# Substitutions in a nanobody against an ABM domain-containing protein

The target is an ABM domain-containing protein from Alphaproteobacteria.

Target sequence: MQARLFMMTLGPGMRDVATAIANEAYQTSKGMPGFVSATYMIFDEAGGEYGSLTVWKTEADANAAAEKLTPWVMQKIGDKFKSPPVIRLAEIHEPA

Starting nanobody, numbered sequentially along the chain: EVQLVESGGGLVQAGGSLRLSCVASGIIFTKGFSAWYRQPPGNERDWVATIDTSKGSEADSVKGRFTVSRDNAKNTLYLQMNSLEPEDTATYYCWDNGYIIWGQGTLVTVSS

The two are predicted to dock like this:
């Protein structure tokens, strides 16, 4: 399985925007092939730092989701990012 | 060593076109998130365009005029800039998410 971490910094006062984006991203993601789970995180509300950890069955599934979701999120709030988002794709190790 | 080197900037008259290039060494653009940002004189850096895997997206202020693309064979990120306006004057920076690095920038000056 593959994990996709997405981290964004929007600045202060942007919590409602961040959670609205997360809600829409979740509805889209859960309907896509290979979707396993999504966790949405608030790291620093004062600095406006938010993230998601999504889990996919395969790397191909995660990449297909990125091709759909990344253009959408950048169109919605890309000009609100205080810095470029951090995106990491990783293989999941499940402990025995 | 990992580096991003932008080129193709210069002086151009309003209505003109430029193509910026960002060549990577020590990393590969074949898959992943890369972006163009610009810093107008005396201002903060602004998002211009993003490409993730194969899908490009451009900021509203440049949509229809600028297009981001990537050539995997040349390990190069491009920004095609058409219908340039004086407000597009800035230093343009390449960003790669895989190594969380910026390029050194290339200056674009658009004169009326």
């Amino acid at each position: 399985m593959q994990a996709r971490l997405f981290m964004m910094t929007l600045g202060p006062g942007m919590r409602d925007v961040a959670t609205a984006i997360a809600n829409e991203a979740y509805q889209t993601s859960k309907g896509m092939p290979g979707f396993v789970s999504a966790t949405y995180m608030i790291f620093d509300e004062a600095g406006g730092e938010y993230g998601s950890l999504t889990v996919w069955k395969t790397e191909a599934d995660a990449n297909a989701a990125a091709e759909k979701l990344t253009p959408w999120v950048m169109q919605k709030i890309g000009d609100k990012f205080k810095s470029p988002p951090v995106i990491r794709l990783a293989e999941i190790h499940e402990p025995a | 060593e990992v580096q991003l080197v932008e080129s193709g900037g210069g002086l151009v008259q309003a209505g003109g076109s430029l193509r910026l290039s960002c060549v990577a060494s020590g990393i590969i653009f074949t898959k992943g998130f890369s972006a163009w940002y610009r810093q107008p004189p005396g201002n903060e850096r602004d998002w211009v365009a993003t490409i993730d895997t194969s899908k490009g997206s451009e900021a509203d202020s440049v949509k229809g005029r600028f297009t981001v693309s990537r050539d995997n064979a040349k390990n190069t990120l491009y920004l095609q800039m058409n219908s340039l306006e004086p407000e597009d004057t800035a230093t343009y920076y390449c960003w790669d998410n895989g190594y969380i690095i910026w390029g050194q920038g290339t200056l674009v000056t658009v004169s009326s």

The structures and binding outcomes here are all a model's predictions, not measurements.

## 1. G32K

G32, in the binder's CDR1, has no steady contact with the target. In this binder, G32K is predicted to leave binding about the same. The lysine reaches target L89, but that contact appears to add little. The starting design remains the incumbent.

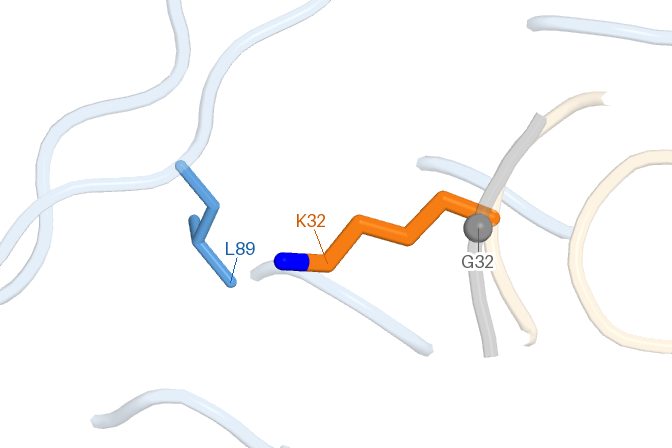
G32K near target L89, with the old side chain in gray, the new one in orange and target residues in blue. These views use one predicted model apiece and draw its polar contacts as dashes; a bond that most other predictions lack is treated as absent in the text.

## 2. F33V/S57Y

Binder F33 rests against target T70, M74, P85 and I87, while S57 in CDR2 touches target P71 and hydrogen-bonds to Q75. The F33V/S57Y pair greatly reduces predicted affinity for the target. No reliable binding pose emerges. Valine may underfill the phenylalanine's space, or tyrosine may crowd the target helix.

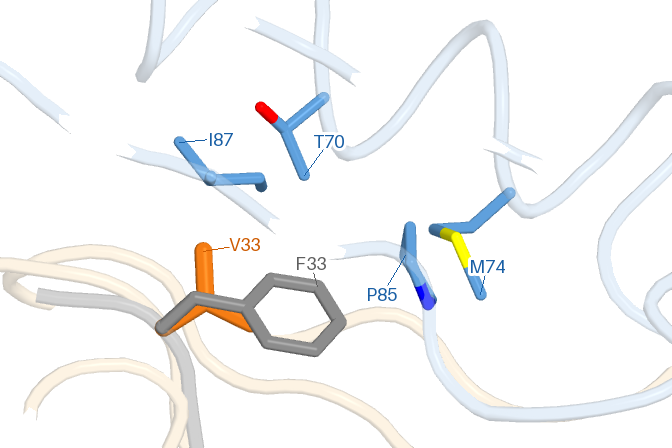
F33V laid onto the earlier design's pose, with target T70, M74, P85 and I87.

## 3. F33L/T53G

Binder F33 changes again, now alongside T53, which lies against target E67. Here's what F33L/T53G does to this binder: it sharply lowers modelled affinity. The variant cannot be placed with confidence. Leucine is hydrophobic but may not replace the ring's broad surface, and glycine could also loosen CDR2.

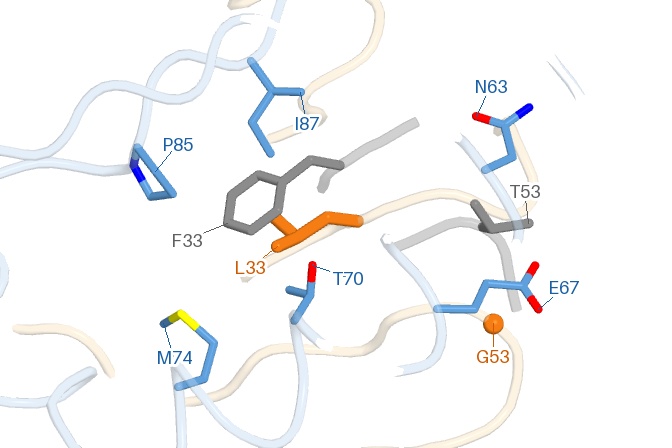
F33L/T53G with target N63, E67, T70, M74, P85 and I87.

## 4. N97Y/I100Q

In the binder's CDR3, N97 touches target V86 and I87 and hydrogen-bonds to the I87 backbone, while I100 only grazes V86. The predicted affinity of N97Y/I100Q, set against the incumbent, comes out behind. Its pose is uncertain. Losing the backbone hydrogen bond is a plausible cause, though either substitution could be responsible.

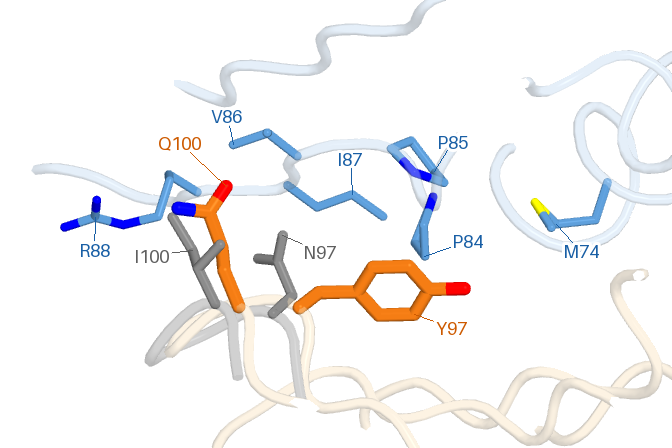
N97Y/I100Q with target M74 and the stretch from P84 to R88.

## 5. D52V/S57Y

Binder D52 forms a salt bridge with target R4, touches A66 and hydrogen-bonds to T70. Binder S57 meets target P71 and Q75. In the computational screen, D52V/S57Y is predicted to weaken binding severely, and no dependable pose results. Valine cannot make aspartate's polar interactions, but S57Y, shared with variant 2, is also suspect.

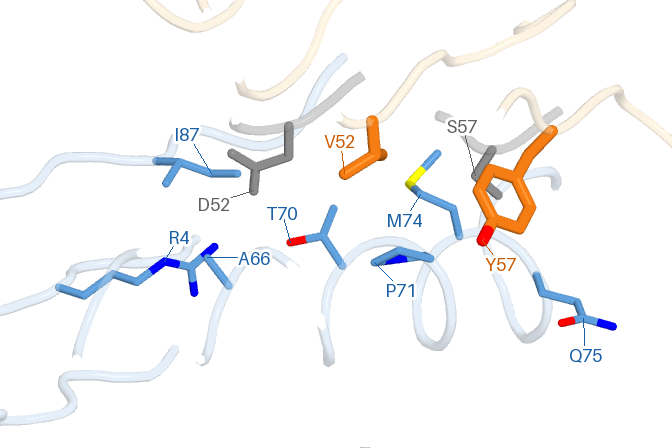
D52V/S57Y with target R4, A66, T70, P71 and Q75.

## 6. D52E

This variant lengthens only the binder's acidic residue facing target R4, A66 and T70. D52E is expected to bind about as strongly as the incumbent. Glutamate keeps the salt bridge and hydrogen bond and reaches target I87, while binder T53 picks up target N63. The site seems to accommodate either acid.

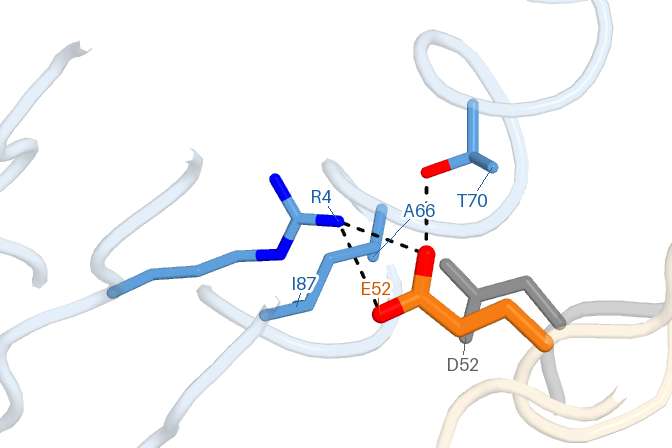
D52E with target R4, A66, T70 and I87.

## 7. T50Y/D52E

The same glutamate now comes with a substitution at binder T50, which leans on target M74. In this binder, T50Y/D52E does not appreciably alter predicted binding. The tyrosine covers target T70, P71 and M74, and binder K31 gains a salt bridge with target E59. However, binder S54 and K55 lose contacts with target E67, so gains and losses may cancel.

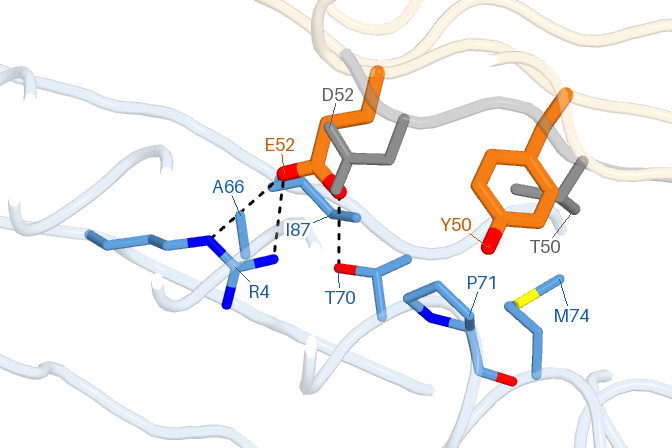
T50Y/D52E with target R4, T70, P71, M74 and I87.

## 8. D52Y/T53G

Binder D52 pairs with target R4, and binder T53 touches target E67. The D52Y/T53G pair is roughly neutral with respect to computed affinity. Tyrosine lies across target A66, E67, T70 and I87, while glycine makes no lasting contact. The extra packing may compensate for the missing salt bridge. Tolerance of T53G here also points toward F33L as the problem in variant 3.

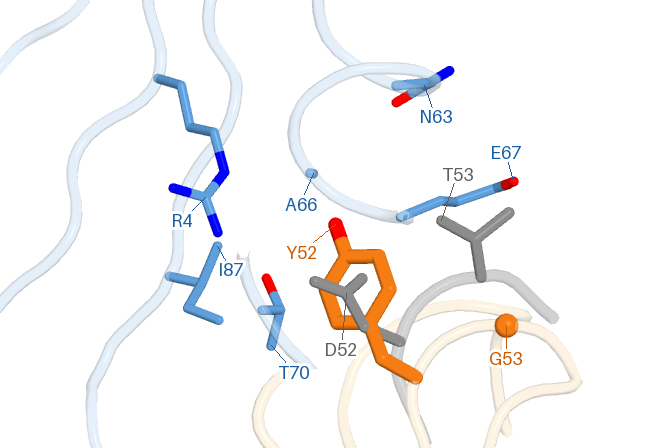
D52Y/T53G with target R4, A66, E67, T70 and I87.

## 9. D52E/T53H

The same binder pair, facing target R4, A66, E67 and T70, now becomes glutamate and histidine. Here's what D52E/T53H does: it raises predicted affinity. E52 keeps its polar contacts and adds target P71, H53 spans target N63 and E67, and binder D60 gains a hydrogen bond to target Q75.

Since D52E alone is neutral, the histidine's broader cover of the helix probably matters, perhaps in concert with glutamate. Both substitutions carry forward in the new incumbent.

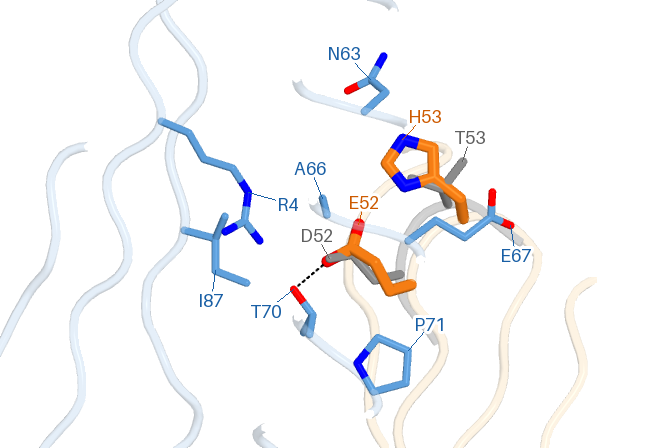
D52E/T53H with target R4, N63, A66, E67, T70 and P71.

## 10. E52Q/N97H

Binder E52 holds the salt bridge to target R4, and binder N97 bonds to the backbone of target I87. Set against the incumbent, E52Q/N97H comes out far behind in modelled affinity, with no trustworthy pose. Variant 8 tolerates an uncharged residue at 52, which casts suspicion on N97H without isolating it.

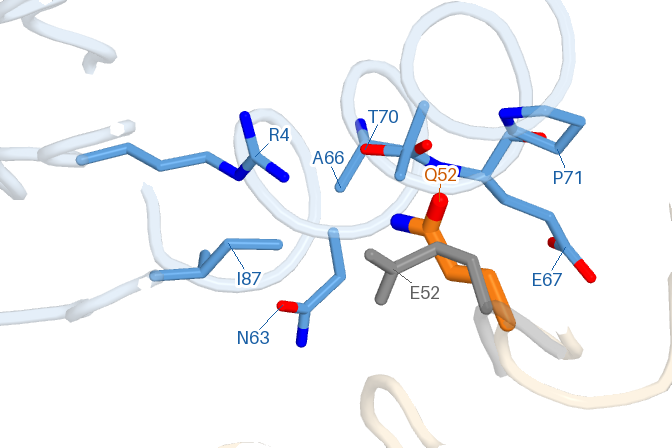
E52Q laid onto the earlier design's pose, with target R4, A66, T70 and P71.

## 11. F33V/S57W

Binder F33 bridges target T70 and M74 to P85 and I87. Binder S57 hydrogen-bonds to target Q75 and the P71 backbone. F33V/S57W is predicted to weaken binding drastically. The model again finds no convincing pose. As in variant 2, a cavity at 33, crowding at 57 or both could explain it.

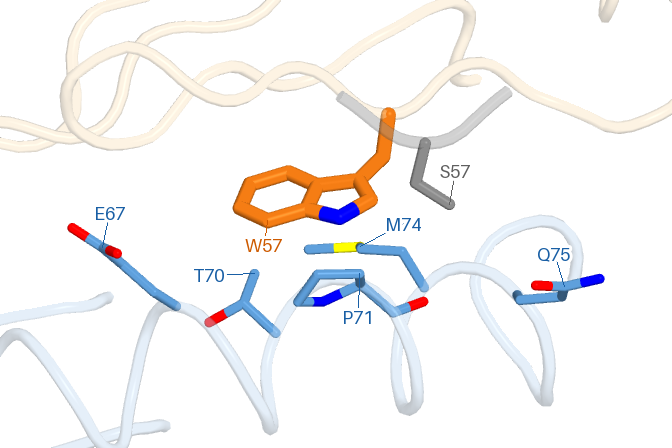
S57W with target E67, T70, P71, M74 and Q75.

## 12. S57H/I100F

Binder S57 sits against target P71 and Q75, and binder I100 just brushes target V86. The S57H/I100F variant is expected to bind far less strongly than the incumbent. Phenylalanine gains contact with target V86 and R88, but histidine loses both of serine's hydrogen bonds, and binder E52 comes away from target A66 and P71. Bulk at 57 may be displacing CDR2.

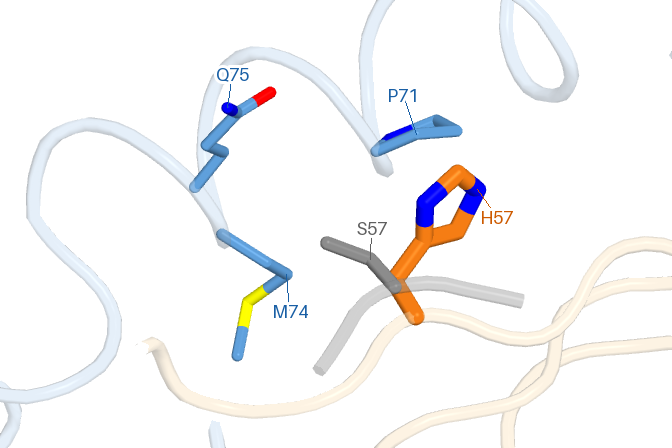
S57H with target P71, M74 and Q75.

## 13. S57N

Here binder S57, with its hydrogen bonds to target P71 and Q75, changes alone. In this binder, S57N reduces predicted binding. Asparagine retains both bonds, yet binder F33 loses target M74, and binder E52 loses target A66 and P71. Even a modest increase in size seems to disturb the neighboring packing.

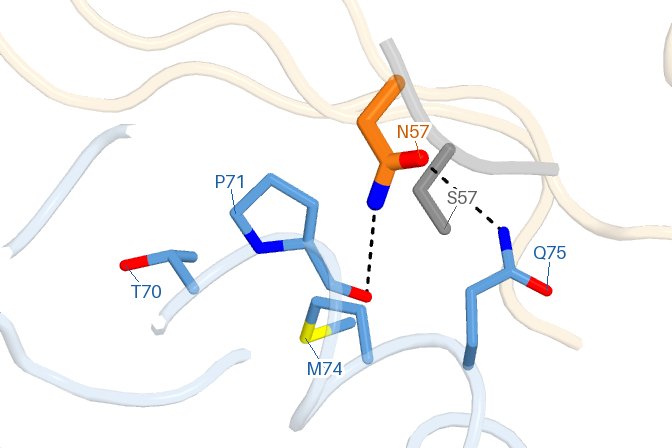
S57N with target T70, P71, M74 and Q75.

## 14. T50S

Binder T50 rests on target M74. The T50S substitution enhances computed affinity for the target. Serine, one methyl group smaller, hardly reaches M74, so the contacts do not explain the gain. It may let the surrounding residues settle more comfortably. T50S joins the incumbent.

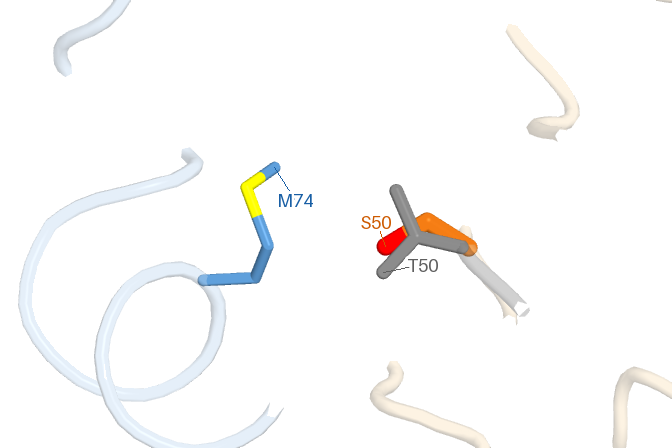
T50S beside target M74.

## 15. K55T/S57A

Binder K55 lies along target E67 and P71, and binder S57 hydrogen-bonds to the P71 backbone. Here's what K55T/S57A does to this binder: it raises modelled affinity. Threonine keeps lysine's packing partners and adds hydrogen bonds to target E67, including one involving backbone. Alanine simply sits against target P71.

A hydrogen bond from 57 therefore looks dispensable, and short side chains may suit this close approach to the helix. Neither substitution can be credited alone, and both carry forward.

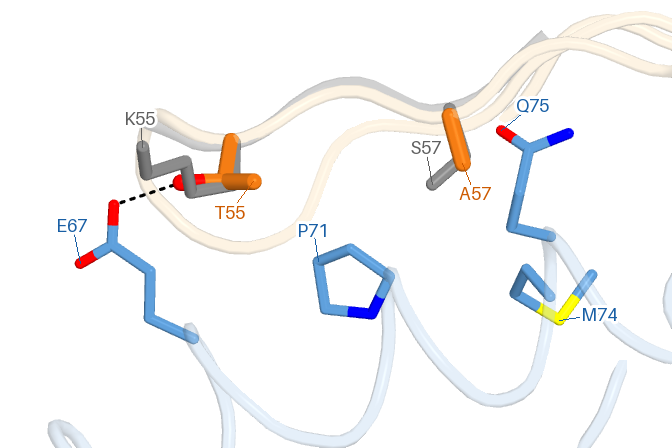
K55T/S57A with target E67, P71, M74 and Q75.

## 16. S50Y/S54N

Binder S50 skims target M74, while binder S54 hydrogen-bonds to target E67. The predicted affinity of S50Y/S54N comes out far behind the incumbent's. Tyrosine contacts target T70, P71 and M74, but N54 scarcely meets E67, and binder T55 loses its backbone hydrogen bond there. Because variant 7 tolerates Y50, the disrupted E67 network is the likelier cause, although tyrosine may fit this altered loop less well.

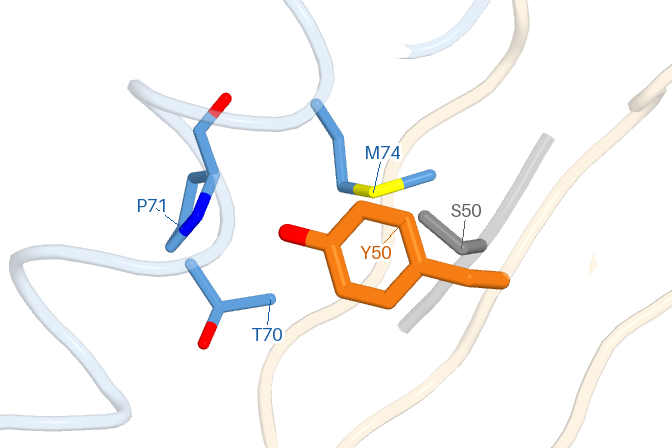
S50Y with target T70, P71 and M74.

## 17. G32K/S50T

Binder G32 makes no lasting target contact, and binder S50 only grazes target M74. In the computational screen, G32K/S50T is predicted to weaken binding. Lysine hardly reaches target L89, while threonine restores the packing against M74. With G32K neutral earlier, undoing T50S is the probable cause. The incumbent stays.

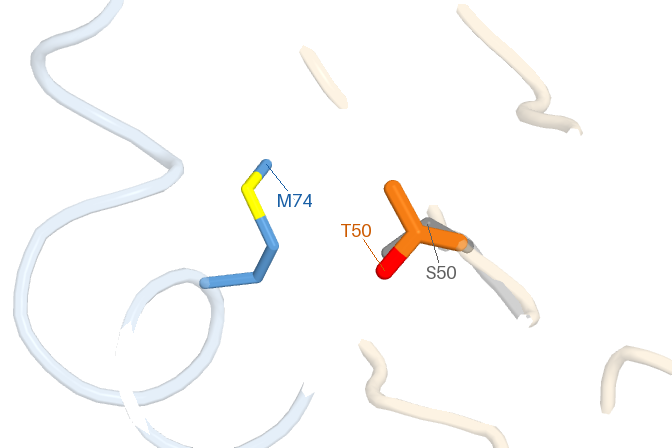
S50T beside target M74.

## What this target wants from a binder

The best design is variant 15, which carries T50S/D52E/T53H/K55T/S57A. It has a confidently modelled interface and is predicted to bind far better than the start.

Final sequence: EVQLVESGGGLVQAGGSLRLSCVASGIIFTKGFSAWYRQPPGNERDWVASIEHSTGAEADSVKGRFTVSRDNAKNTLYLQMNSLEPEDTATYYCWDNGYIIWGQGTLVTVSS

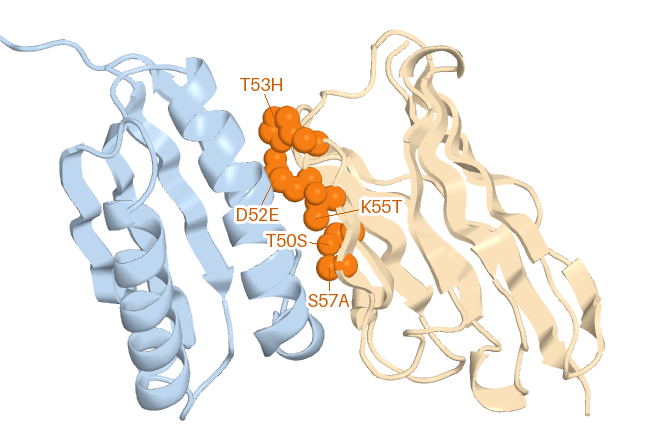
The final complex, with the target in pale blue, the binder in pale orange and side chains that differ from the start as orange spheres.

The predictions favor keeping an aromatic anchor at binder F33, between the target's helix (T70, M74) and its P85 and I87. They also favor binder N97, whose amide can pair with the strand backbone at target I87. Every variant replacing either residue fares worse, though always with a second substitution present. Around them, binder W47 covers target M74 and G78, binder Y37, W95 and W102 meet target P84, and binder E58, D60 and K63 contact target Q75. None of these supporting positions is tested.

The predicted gains all come from the binder's CDR2, along the target helix. The preferred arrangement has serine at 50, histidine at 53 over target N63 and E67, small hydroxyl side chains at 54 and 55 to hydrogen-bond with E67, and alanine or serine at 57 against target P71. Binder position 52 accepts an acid or, alongside T53G, tyrosine. In the final design, E52 packs along the helix without the salt bridge to target R4, so that charge pair appears optional.

The predictions argue against enlarging binder position 57, shrinking F33, putting a ring at 97 or disturbing the hydrogen bonds to target E67. They favor a close fit of the whole loop over extra contacts from any one side chain.